Researcher: How does a small binder grip the face of a beta sheet, where small side chains offer little to bury and polar groups must give up their water? That is the problem on our target, an anti-sigma factor antagonist from Streptomyces.

The target sequence is: MPLPQLNVYRHDRGTRALITLAGEIDLATAPQVSEALAACLSDGVRSIDVDLTAVTFCDASGLNAFLMTSRLATGAGRTLRLHHPSPTMARVIEITGCGFLLHPVRTGRARPRRIPVASGGAP

The starting minibinder, 70 residues long, is: NPSGPAPPGAPSVEAIRRYAENWSRSNPVSEEAIRRVRRVLDRATPGNAMEAFQEVYHILNADLRRLEAQ

Modeller: All the structures and binding outcomes here are computed predictions, with no assay behind them. The target presents Tyr9, Thr20, Ala22 and Ala54, along with the polar His11, Arg13, Asp51, Thr53 and His84. The binder meets them with its first and third helices and nearby loops. We compare each variant with the template, meaning the best design so far.

Researcher: Binder Tyr19, in helix 1, rests against target Thr20, Asp51 and Thr53. What is your best estimate: does Y19K strengthen, weaken or preserve binding?

Modeller: It weakens it greatly, by this estimate. The variant has no reliable pose, so I can't describe the lysine's contacts. A flexible, charged chain is probably a poor replacement for a broad ring lying against the sheet.

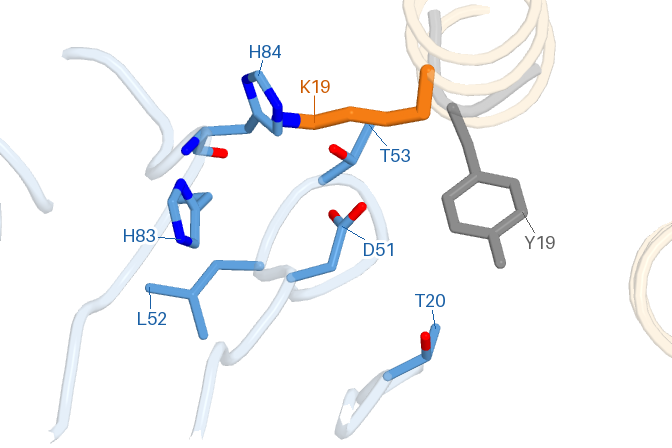
Y19K near target Thr20, Asp51 and Thr53, with the old side chain in gray, the new one in orange and target residues in blue. Throughout, dashed lines are the polar contacts of just the one model drawn; the text follows the consensus of the predictions, so the two can differ.

Researcher: Binder Arg25, in helix 1, grazes target Ser119, while binder Arg65, in helix 3, leans on target His11. Characterise the outcome of R25L with R65E.

Modeller: Impaired binding is predicted. Leu25 meets target Pro112 and Arg111, and Glu65 stays against His11. The pose shifts, adding contacts with target Arg113 and Ile115, but the binder's early loop leaves target Ala54 and Thr56, and its Leu64 leaves His11. The new contacts may not repay those losses, though neither substitution can be blamed alone.

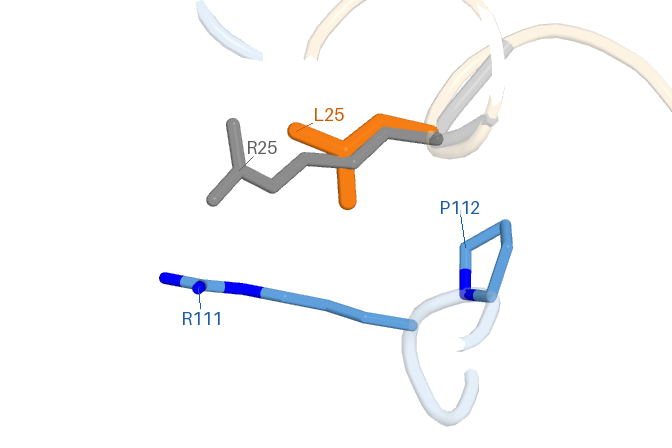
R25L with target Arg111 and Pro112.

Researcher: Pro8, in that early binder loop, only brushes target Glu24. Explain what P8I does to binding.

Modeller: It leaves predicted binding about the same, so the template stays. Isoleucine makes equally faint contact with Glu24, which suggests there is little here for a hydrophobic side chain to gain.

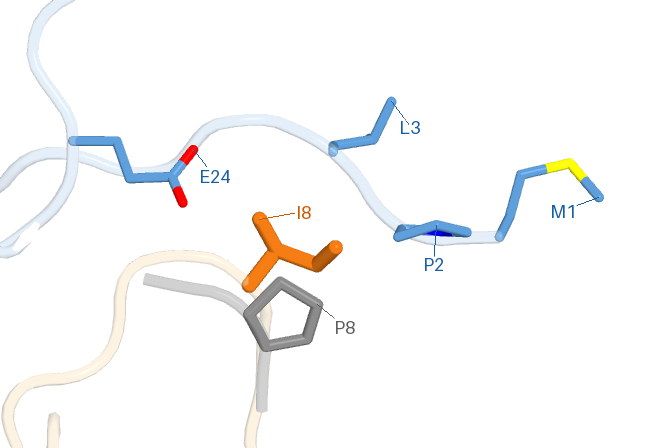
P8I with target Met1, Pro2, Leu3 and Glu24.

Researcher: Binder Gly9, in the same loop, has a backbone hydrogen bond to target Thr56. Is binding impaired by G9S?

Modeller: No, it's roughly preserved in the prediction, and the template keeps glycine. Serine loses that bond and settles against target Gln5. Either the bond is worth little or the new contact offsets it.

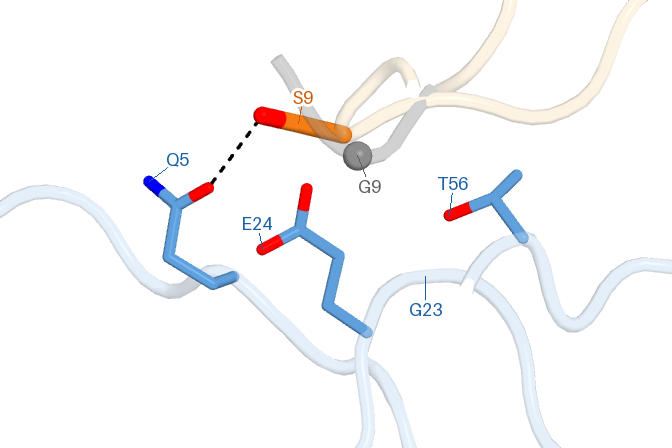
G9S with target Gln5, Gly23, Glu24 and Thr56.

Researcher: Binder Tyr57, in helix 3, lies against target Tyr9 and Thr20. Would you estimate that Y57L strengthens, weakens or preserves binding?

Modeller: It weakens it sharply, by this estimate, and the binder can no longer be placed with confidence. Leucine is hydrophobic, but it lacks tyrosine's reach, ring and hydroxyl, any of which might matter.

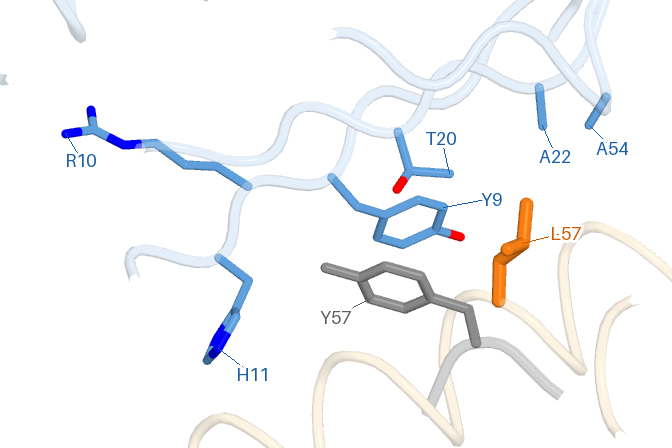
Y57L with target Tyr9, His11 and Thr20.

Researcher: Back at binder Pro8, with its glancing contact on target Glu24, how would you characterise P8W?

Modeller: Impaired binding, as modelled. No trustworthy pose emerges, so contacts can't explain it. Since isoleucine is tolerated, the bulk of tryptophan is a likelier cause than the loss of proline.

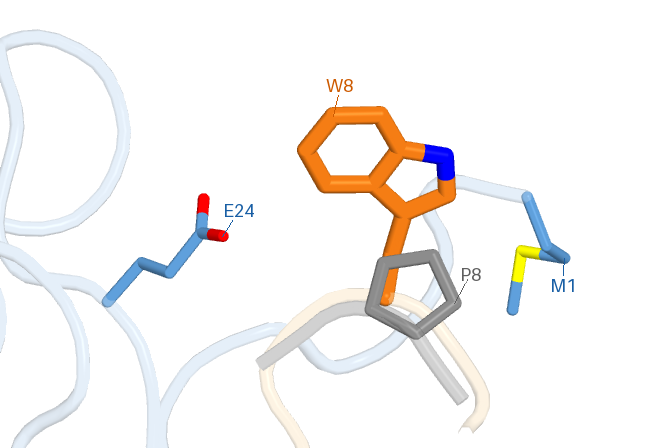
P8W with target Met1 and Glu24.

Researcher: Binder Asn27, in the loop after helix 1, hydrogen-bonds to target Arg13. Explain what N27Q does.

Modeller: It greatly enhances predicted binding, and this variant becomes the template. Gln27 hydrogen-bonds to both His11 and Arg13 of the target, probably because an extra methylene extends the amide's reach. Elsewhere, binder Tyr19 gains a hydrogen bond to target Thr20, while binder Tyr57 loses touch with that threonine.

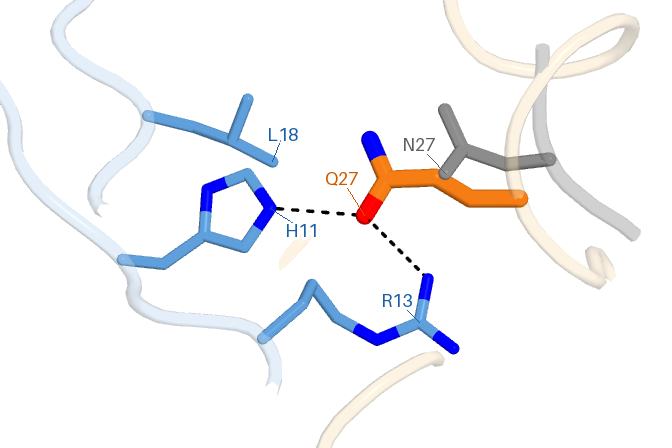
N27Q with target His11, Arg13 and Leu18.

Researcher: So binder Tyr19 now has that hydrogen bond as well as its packing against target Thr20, Asp51 and Thr53. Is binding impaired by Y19F?

Modeller: Not at all; it's predicted to be enhanced, and Y19F joins the template. Phenylalanine gives up the bond but keeps the packing. Binder Tyr57 returns to Thr20, and binder Glu68 gains a hydrogen bond to target His11. Together with the lysine result, this suggests that the ring is what counts, and that the hydroxyl may not repay the cost of shedding water.

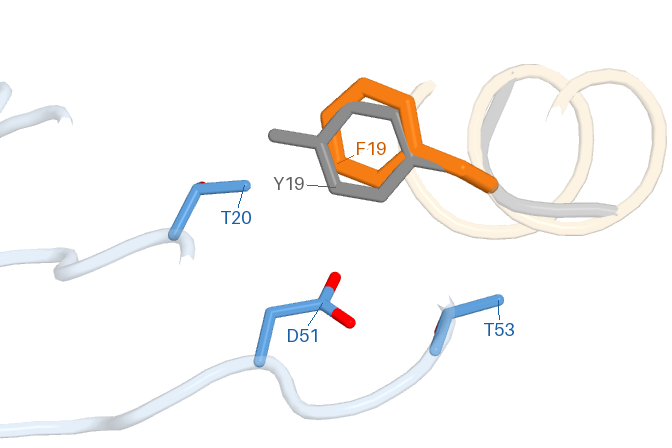
Y19F with target Thr20, Asp51 and Thr53.

Researcher: Binder Met50, in helix 3, sits on target Ala22. Do you expect M50Y to strengthen, weaken or preserve binding?

Modeller: Weaken, by this estimate. Tyrosine leaves Ala22, lies against target Gln5 and Gly23, and hydrogen-bonds to the Gln5 backbone. Methionine's pliable, nonpolar fit over the alanine seems to be worth more than these new contacts.

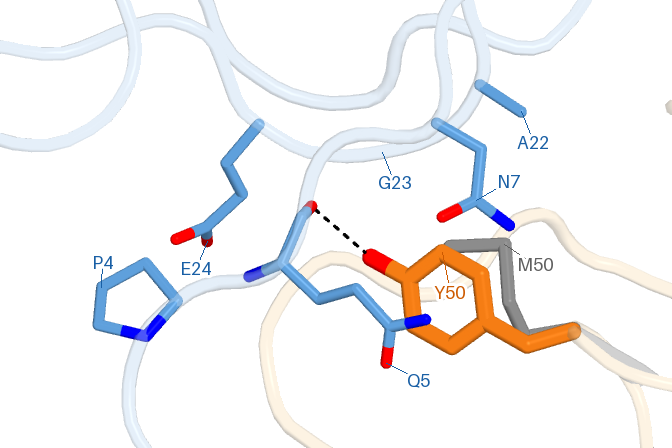
M50Y with target Gln5, Ala22 and Gly23.

Researcher: Binder Tyr57 again touches both Tyr9 and Thr20 of the target. Characterise the outcome of Y57R.

Modeller: Severely impaired binding is predicted, with no dependable pose. Arginine has length and can form hydrogen bonds, but its charge is probably costly to bury against these uncharged residues.

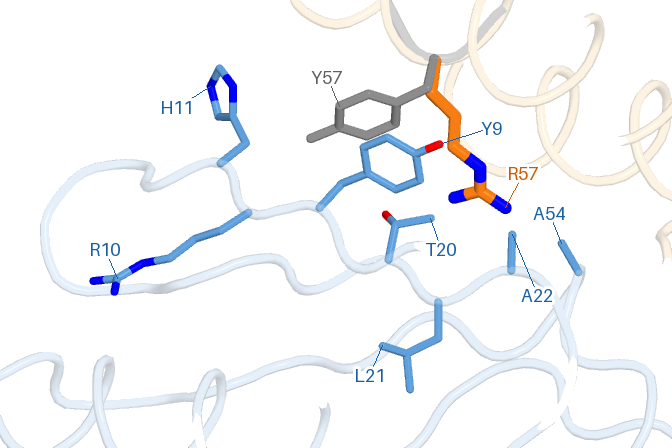
Y57R with target Tyr9, His11 and Thr20.

Researcher: In the template, binder Ser26 in helix 1 hardly reaches target Arg13, and binder Gln54 in helix 3 skims target Asn7 and Tyr9. What do S26E and Q54H together do to binding?

Modeller: They enhance it in the prediction, and both enter the template. Glu26 hydrogen-bonds to target His84, and His54 to target Tyr9. Glu26 also comes near the like charge of target Asp51, so the new bonds plausibly outweigh some repulsion. I can't divide the credit between the substitutions.

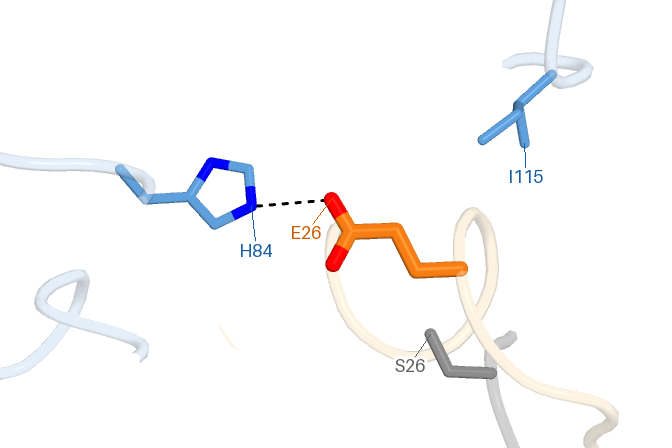
S26E with target His84 and Ile115.

Researcher: Binder Gly9 now makes backbone hydrogen bonds to target Glu24 and Thr56. Does G9N impair binding?

Modeller: No, computed binding is about the same, and the template is unchanged. Asparagine keeps the bond to Thr56, loses the one to Glu24, and rests against target Gln5 and Glu24. It looks like an even exchange.

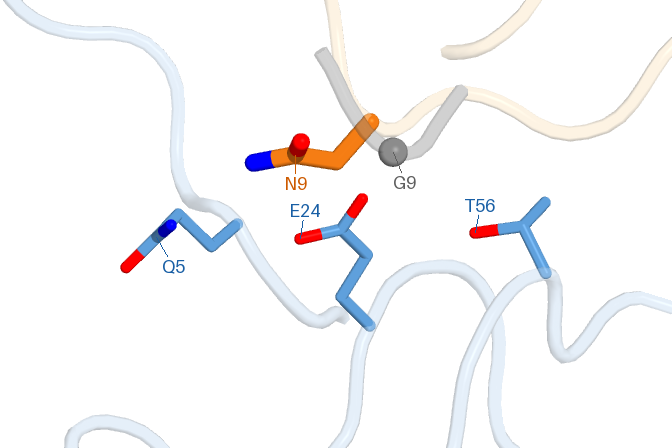
G9N with target Gln5, Glu24 and Thr56.

Researcher: For binder Tyr57, over target Tyr9 and Thr20, could you estimate whether Y57V strengthens, weakens or preserves binding?

Modeller: It weakens it by a wide margin, on this estimate. Valine still touches Tyr9 but loses Thr20. It is probably too short to span the patch, and its beta branching is generally unfavorable in a helix.

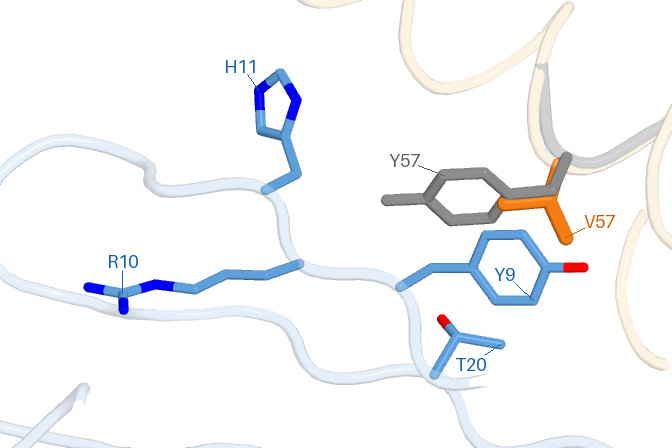
Y57V with target Tyr9, Arg10, His11 and Thr20.

Researcher: Starting from the same tyrosine and the same contacts, characterise Y57F.

Modeller: Strongly impaired binding, as modelled. Phenylalanine still meets target Tyr9 and Thr20, so the contacts don't explain the loss. Only the hydroxyl is removed, which implies that it matters here, although no hydrogen bond from it to the target is evident. The same chemical change has opposite predicted effects at binder positions 19 and 57.

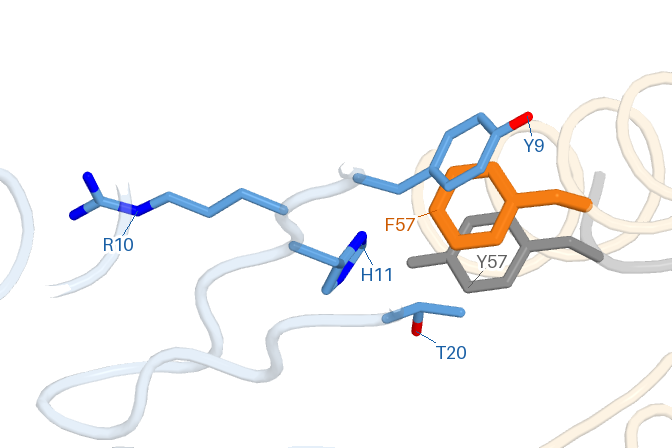
Y57F with target Tyr9, Arg10, His11 and Thr20.

Researcher: Binder Arg18, in helix 1, leans on target Thr53. Binder Glu68, in helix 3, hydrogen-bonds to target His11 and forms a salt bridge with target Arg13. Explain what R18L with E68H does.

Modeller: The pair greatly impairs predicted binding. Leu18 stays against Thr53. His68 touches and hydrogen-bonds to Arg13, but the salt bridge and the His11 bond are gone. Binder Leu64 also parts from Arg13, while binder Glu26 is no longer close to target Asp51. Losing the charge pair is a plausible cause, but no variant separates the two substitutions.

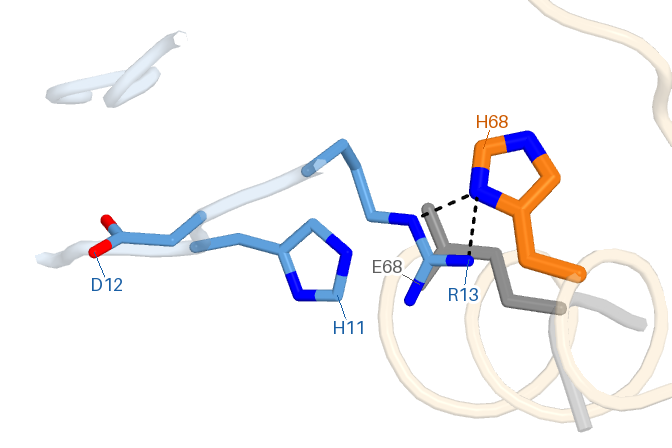
E68H with target His11, Asp12 and Arg13.

Researcher: On the current template, where binder Gly9 has backbone bonds to target Glu24 and Thr56, is binding impaired by G9S?

Modeller: No, it's predicted to be roughly preserved, and glycine stays. Serine trades both bonds for packing against target Gln5 and Glu24, again suggesting that this loop has several comparable ways to sit.

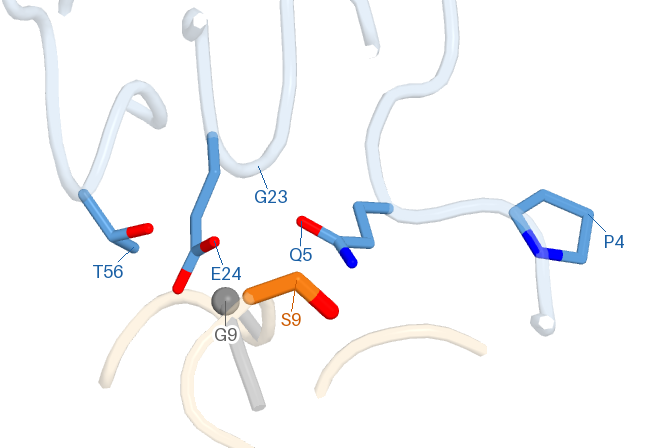
G9S with target Gln5, Gly23, Glu24 and Thr56.

Researcher: Which design comes out best overall?

Modeller: The one carrying Y19F, S26E, N27Q and Q54H. It is predicted to bind far better than the start, and its interface is modelled with confidence.

Its sequence is: NPSGPAPPGAPSVEAIRRFAENWSREQPVSEEAIRRVRRVLDRATPGNAMEAFHEVYHILNADLRRLEAQ

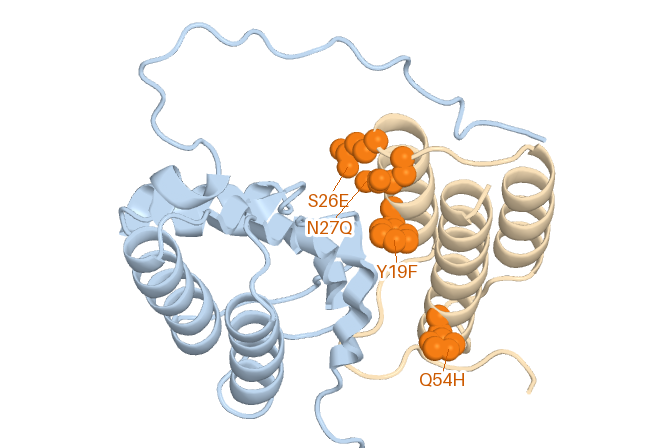
The whole final complex, with the target in pale blue, the binder in pale orange and the side chains that differ from the start as orange spheres.

Researcher: What does this target want from a binder?

Modeller: The predictions favor particular aromatic side chains against the sheet. Binder position 19 does best with phenylalanine over target Thr20, Asp51 and Thr53. Position 57 does best with tyrosine over target Tyr9 and Thr20, where leucine, valine, arginine and even phenylalanine fare far worse. At position 50, methionine on target Ala22 is preferred to tyrosine. Binder Phe53, Asn61 and Leu64 also line the interface, but no variant tests them.

Around that packing, the predictions favor polar groups that reach their partners, most clearly glutamine at binder position 27, near target His11 and Arg13. Binder Glu26 and His54 are favored as a pair, bonding to target His84 and Tyr9. Keeping binder Glu68 opposite target Arg13 looks prudent, though that evidence also comes from a double substitution.

They argue against lysine at binder position 19, tryptophan at position 8, and the pairs R25L with R65E and R18L with E68H. The milder substitutions at loop positions 8 and 9 make little predicted difference.